# A helical minibinder against a BolA-like protein

The starting design was a 68-residue, three-helix minibinder that lay across the helices and strands of a BolA-like protein from Saccharomycetales. All structures and binding outcomes here were computed, not measured.

Target: MFKQLLRTMTTTAKLIHSETPGPIEISILTKIQDSFSPTYLKIVNDSYKHAHHAGIRGATNTTESHFNIEIVSSIFEGKTLPTRHRLVYNLLDDEIKHKGVHALQLRTKTESEINKTI

Starting design: MDDVDEMFEDIYEKSKELAKDNGISLEEFDEFHESFVKKYREIYDSGDDDKAENYLFGFPEDLEALRQ

Binder helix 1 ran along a target helix, with Glu6 and Asp10 paired to the target's Arg86, and Lys14 to its Asp93. Helix 2 rested Tyr44 on target Pro82. Helix 3 crossed the strands, where its Glu53, Phe57 and Pro60 met target Arg107, Gln105 and Ala103. Each mutant was built on and compared with the baseline, the best design up to that point.

## The face over the target helix

Together, Asp10Gln and Lys14His pushed predicted binding upward. Position 10 traded its salt bridge to target Arg86 for contact with Tyr89 and a hydrogen bond to Asn90. Binder His14 replaced the salt bridge to target Asp93 with a hydrogen bond and also lay against Tyr89, Ile96 and Lys97. Covering nonpolar surface while retaining polar partners may have outweighed two charge pairs. Both swaps entered the baseline.

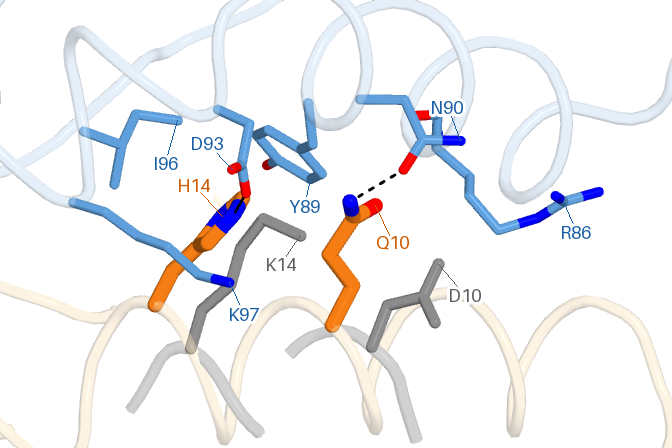
Asp10Gln and Lys14His, with old side chains in gray, new ones in orange, and target residues including Arg86, Tyr89 and Asp93 in blue. Throughout, dashed lines are the polar contacts of just the one model drawn; a bond that most other predictions lack is treated as absent in the text.

The binder bearing Glu17Pro and Tyr40Phe was predicted to stick better than the baseline. Pro17 reached target His102, whereas the glutamate had lacked a stable partner. Tyr40 had only grazed target Leu81 and Pro82; without the hydroxyl, the ring settled against Leu81, plausibly a better nonpolar match. Either swap could have supplied the gain, and both were carried forward.

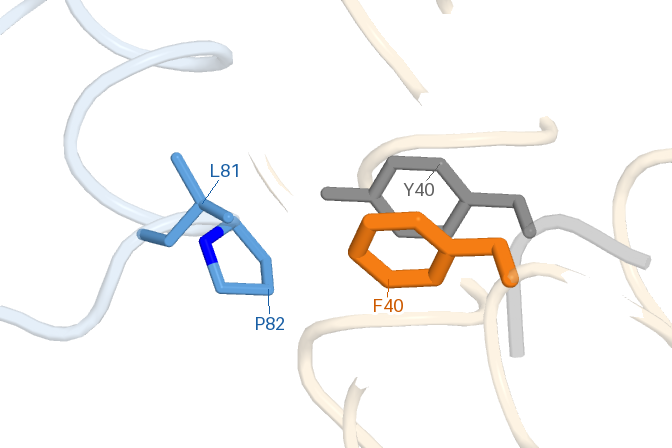
Tyr40Phe beside target Leu81 and Pro82.

With Asp3Met and Phe40Met engineered in, the binder became a looser partner in the model. Met3 still touched target Pro82 but lacked the aspartate's hydrogen bond to Thr80. Met40 only brushed target Leu81, suggesting that a flexible chain filled that spot less well than a ring. Neither swap was kept.

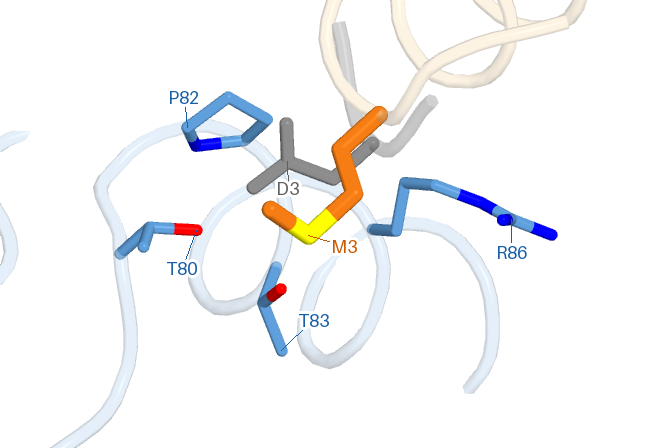
Asp3Met near target Thr80, Pro82, Thr83 and Arg86.

## The target strands and the flanks of helix 1

Asn22Gln with Pro60Leu pushed computed binding downward, and the baseline stood. Neither amide at position 22 held a lasting contact. Binder Pro60 had rested on target Ala103 and Gln105, while leucine retained only Ala103, so the compact proline may have fitted the strand better. The hydrogen bond from binder Asp21 to target His102 also disappeared.

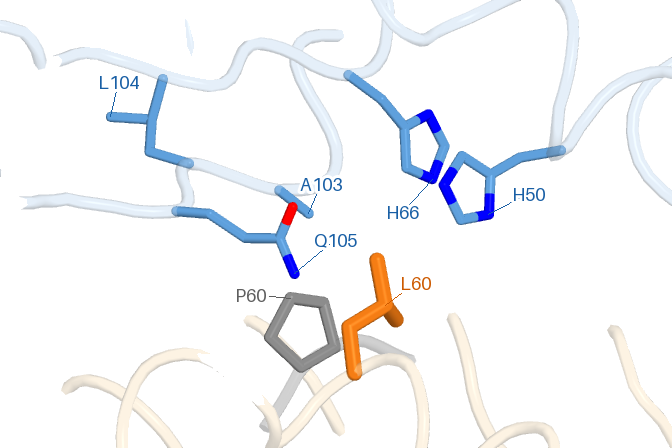
Pro60Leu with target His50, Ala103 and Gln105.

The mutant carrying Glu6Pro and Glu53Leu was predicted to stick far worse than the baseline and was dropped. It could not be placed reliably on the target, so its contacts were unknown. Glu6 had formed a salt bridge with target Arg86, and Glu53 had bonded to target Thr108 and Lys109. Neither replacement offered that chemistry, and proline might also have distorted the start of helix 1.

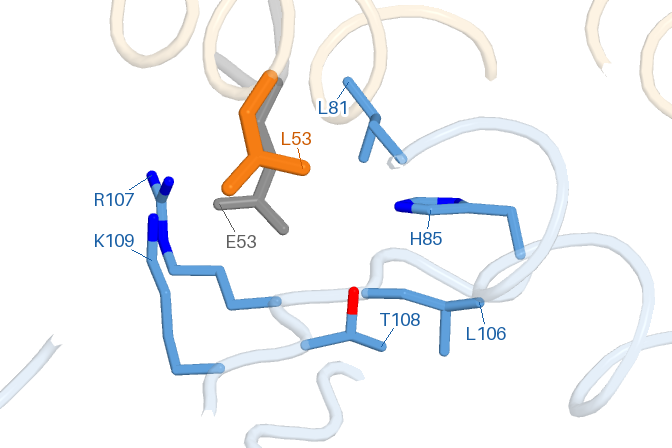
Glu53Leu, overlaid on the baseline pose, near target Leu81, Thr108 and Lys109.

Introducing Val4Glu and Leu18Glu gave the target a looser predicted partner. Glu4 leaned more fully on target Pro82, and Glu18 stayed against target His102 while adding a salt bridge to Arg57. These gains did not explain the decline. Binder Asp21 lost its bond to His102, and partly burying two new charges may have been costly. The pair was set aside.

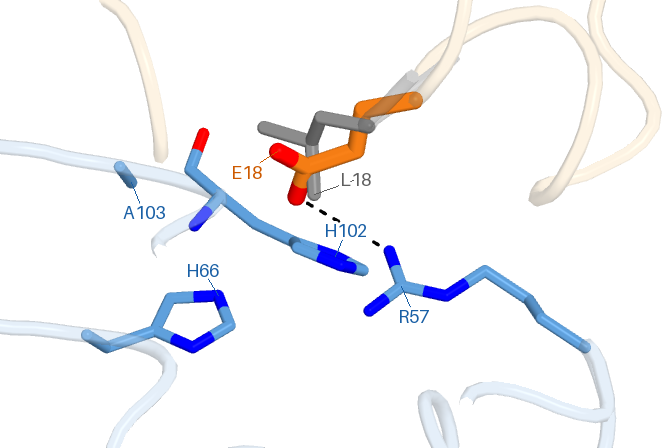
Leu18Glu beside target Arg57 and His102.

Asn22Glu and Glu53Trp drove predicted binding sharply downward and were discarded. Glu22 gained a hydrogen bond to the backbone of target Gly55. Trp53 lay against target Leu81 and Thr108, but the glutamate's bonds to Thr108 and Lys109 vanished, as did binder Asp50's salt bridge to Lys109. Bulk apparently could not substitute for this polar network.

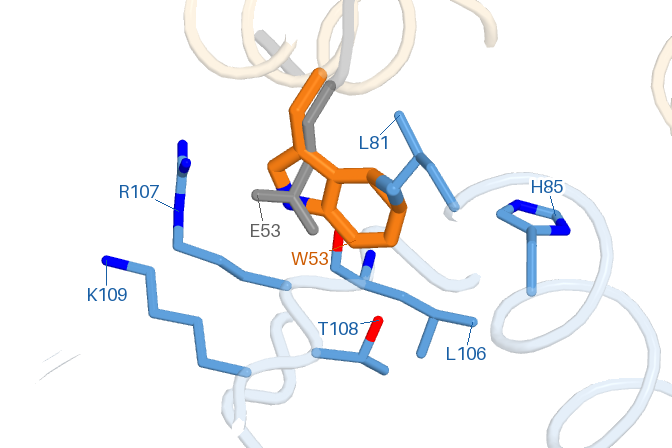
Glu53Trp among target Leu81, Arg107, Thr108 and Lys109.

The binder with Glu53Asp and Glu61Gln held on less well than the baseline in the prediction, and was not kept. Gln61 preserved the hydrogen bond to target Gln105. Asp53 remained charged and paired with target Arg107, but no longer bonded to Thr108 or Lys109. Aspartate is one carbon shorter, so reach probably mattered as well as charge.

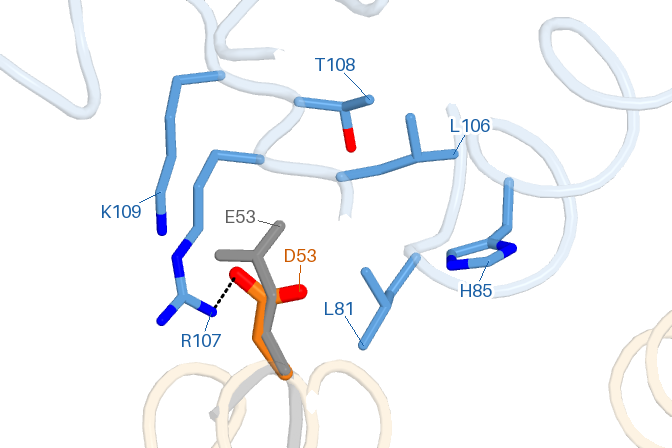
Glu53Asp facing target Arg107, Thr108 and Lys109.

Once Glu6Leu and Leu18Phe were built in, the binder was a tighter predicted partner. Leu6 gave up the salt bridge to target Arg86 but stayed against that residue, whose long carbon stem can accommodate a nonpolar neighbor. Phe18 kept the contact with target His102, perhaps offering its ring a broader surface. Binder Val4 also gained contact with target Pro82, and binder Glu53 with target His85. This mutant became the baseline.

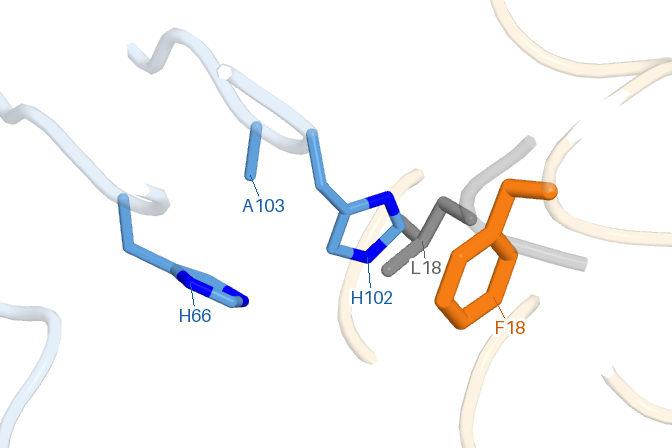
Leu18Phe near target His66, His102 and Ala103.

Tyr44Phe and Phe57Tyr moved predicted binding essentially nowhere, leaving the baseline in place. Phe44 retained target Pro82 but let go of Leu81. Tyr57 kept the backbone hydrogen bond with target Gln105 and exchanged contacts with Leu106 and Arg107 for a hydrogen bond to Asn68. The gains and losses may have balanced.

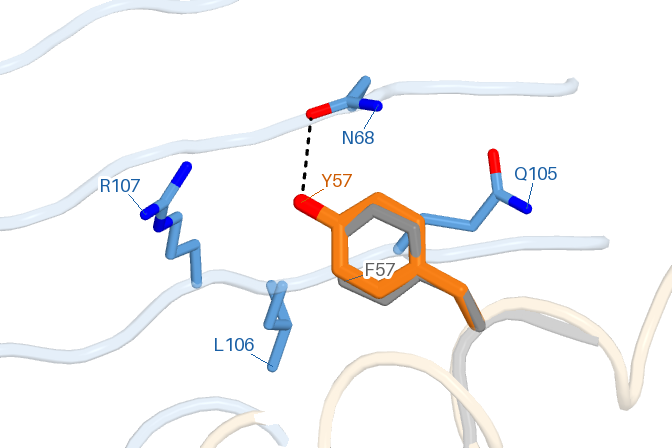
Phe57Tyr with target Asn68, Gln105, Leu106 and Arg107.

## The binder's ends and the central patch

The binder bearing Asp3Leu and Arg67Gly was expected to stick worse than the baseline and was rejected. Leu3 lost the hydrogen bond to target Thr80 and only skimmed the surface. Gly67 gave up the arginine's hydrogen bond and contact with target His53. Each end thus lost a polar attachment, and their effects could not be separated.

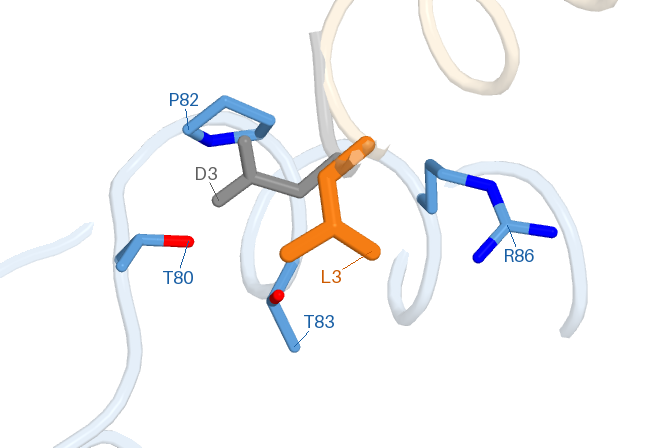
Asp3Leu near target Thr80 and Pro82.

With Glu53Gln and Leu56Ser, the target had a looser partner in the model. Gln53 retained a hydrogen bond to target Thr108 but lost those to its backbone and to His85, along with the Lys109 salt bridge. Ser56 no longer reached target His85, which leucine had covered. Lost charge and lost nonpolar cover were both plausible causes, and neither swap was kept.

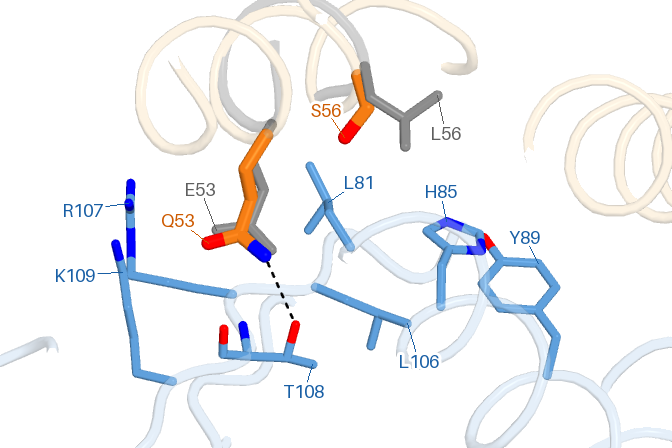
Glu53Gln and Leu56Ser around target His85, Thr108 and Lys109.

Leu6Gly with Asp49His lowered predicted binding and went no further. Position 49 only grazed target Leu81 either way, although binder Tyr44 slipped off that leucine. Gly6 gave up most of the contact with target Arg86, and glycine's flexibility may also have loosened helix 1.

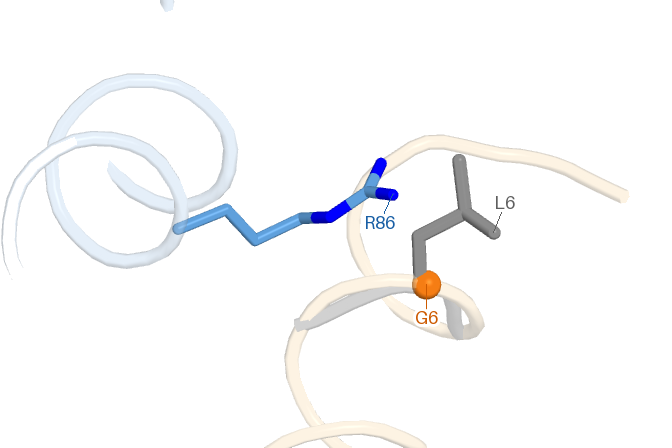
Leu6Gly opposite target Arg86.

The Asp3Tyr and Asn22Pro mutant was predicted to hold the target less well than the baseline and was dropped. Despite its size, Tyr3 made only glancing contacts and lost the bond to target Thr80. Pro22 met target Ala54 rather than brushing Gly55 and Ile56. Binder His14 also lost its bond to target Asp93, hinting at a shift of helix 1.

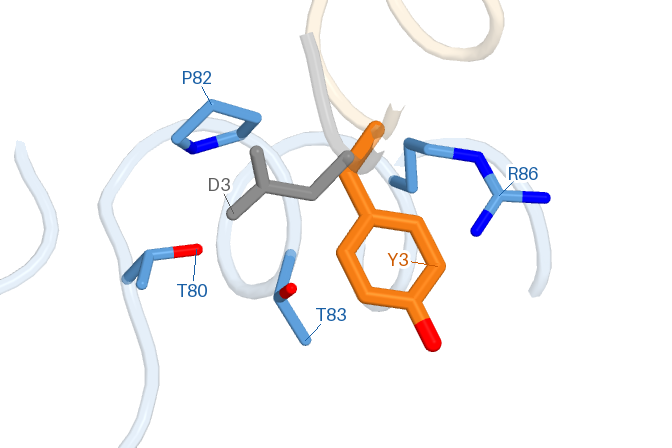
Asp3Tyr beside target Thr80, Pro82, Thr83 and Arg86.

Building in Ile11Val and Arg67Lys left the binder an essentially unchanged partner, as computed. Val11 touched target Tyr89 just as isoleucine had, and Lys67 still hydrogen-bonded to target His53, now through the histidine's backbone. Both conservative swaps seemed to preserve the old roles, and the baseline stayed.

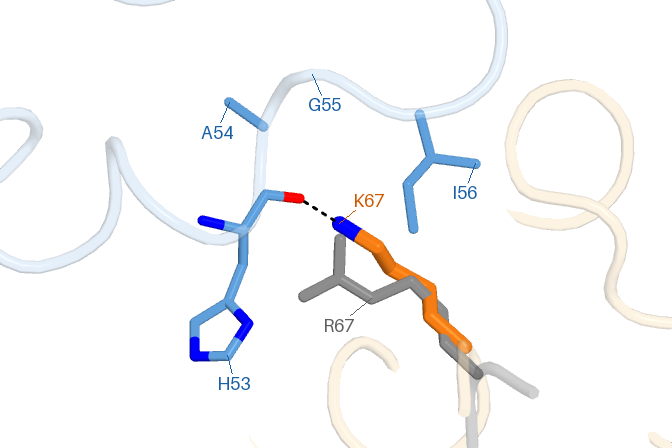
Arg67Lys near target His53, Ala54, Gly55 and Ile56.

## Helix 3 and the target histidines

Glu53Phe with Phe57Tyr pushed modelled binding downward and was not retained. Phe53 lay against target Leu81, Pro82 and His85 without any of the glutamate's polar bonds. Tyr57 left target Arg107 and bonded to the Leu106 backbone. Because Tyr57 had appeared in a neutral pair earlier, position 53 was the likelier cause.

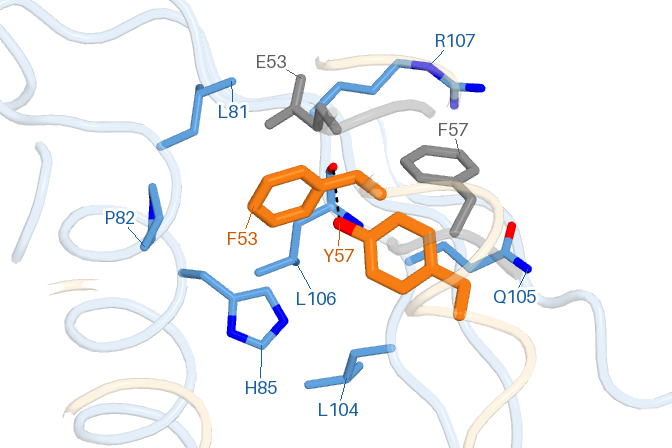
Glu53Phe and Phe57Tyr with target Leu81, His85, Gln105 and Leu106.

The binder carrying Leu6Val and Leu56Gln was predicted to stick worse than the baseline and was set aside. Val6 still touched target Arg86, though valine generally suits helices less well than leucine. Gln56 replaced nonpolar contact with target His85 by a hydrogen bond, which may not have repaid the cost of removing water from the amide.

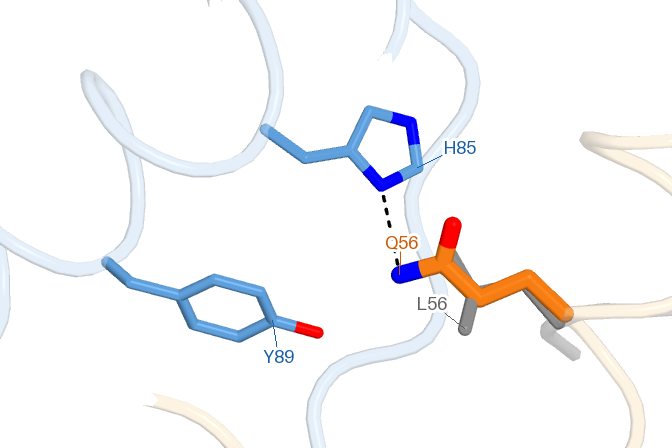
Leu56Gln beside target His85 and Tyr89.

Engineering in Glu61Trp and Glu64Phe made a looser predicted partner, and neither was adopted. Glu61 had scarcely reached the target, whereas Trp61 covered its His50 and His53. Phe64 also met target His53 but lacked the glutamate's hydrogen bonds to His50 and His66. This histidine-rich edge seemed to prefer polar partners to added rings.

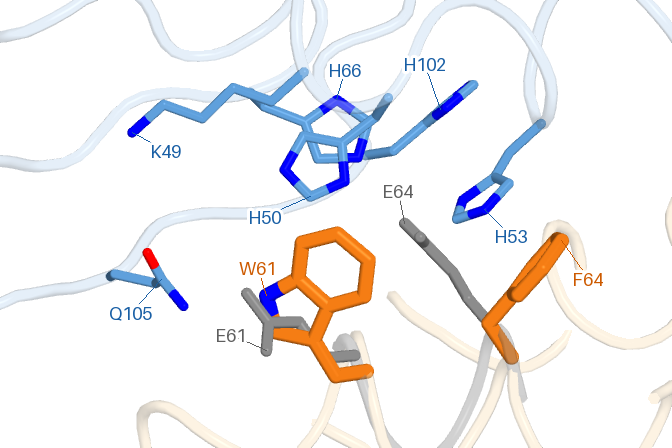
Glu61Trp and Glu64Phe among target His50, His53 and His66.

## The whole interface

The best design combined Glu6Leu, Asp10Gln, Lys14His, Glu17Pro, Leu18Phe and Tyr40Phe. It was predicted to bind far better than the start, with a confidently modelled interface.

Final design: MDDVDLMFEQIYEHSKPFAKDNGISLEEFDEFHESFVKKFREIYDSGDDDKAENYLFGFPEDLEALRQ

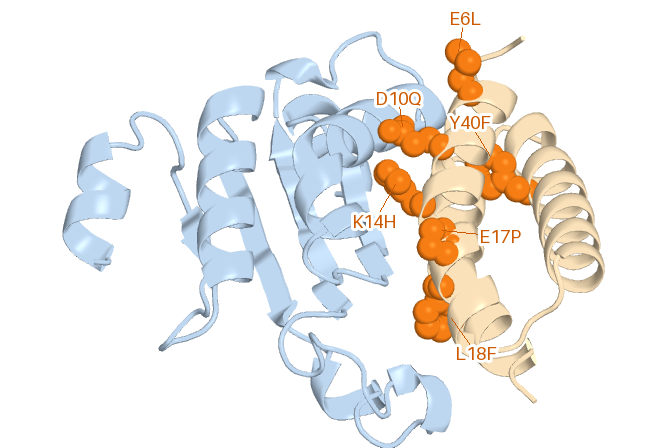
The final complex, with the target in pale blue, the binder in pale orange and side chains changed from the start as orange spheres.

Every swap came paired with another, so preferences at single positions remained inferences. Along the target helix, the predictions favored nonpolar cover mixed with hydrogen bonds: binder Leu6 and Met7 against target Arg86, Phe40 against target Leu81, and Gln10 and His14 covering target Tyr89 while bonding to Asn90 and Asp93. They also favored an aromatic Phe18 on target His102 and a short, polar Asp3 at target Thr80.

On helix 3, the clearest predicted preference was for Glu53, with the length and charge to link target His85, Thr108 and Lys109. Nonpolar Leu56, an aromatic at 57, compact Pro60 and hydrogen-bonding Glu64 completed that binder face. Conservative swaps at binder positions 11, 44, 57 and 67 were tolerated. The predictions argued against shortening or neutralizing Glu53, replacing the leucines at 6 and 56 with smaller residues, and putting bulky nonpolar side chains at 3, 53 or 64.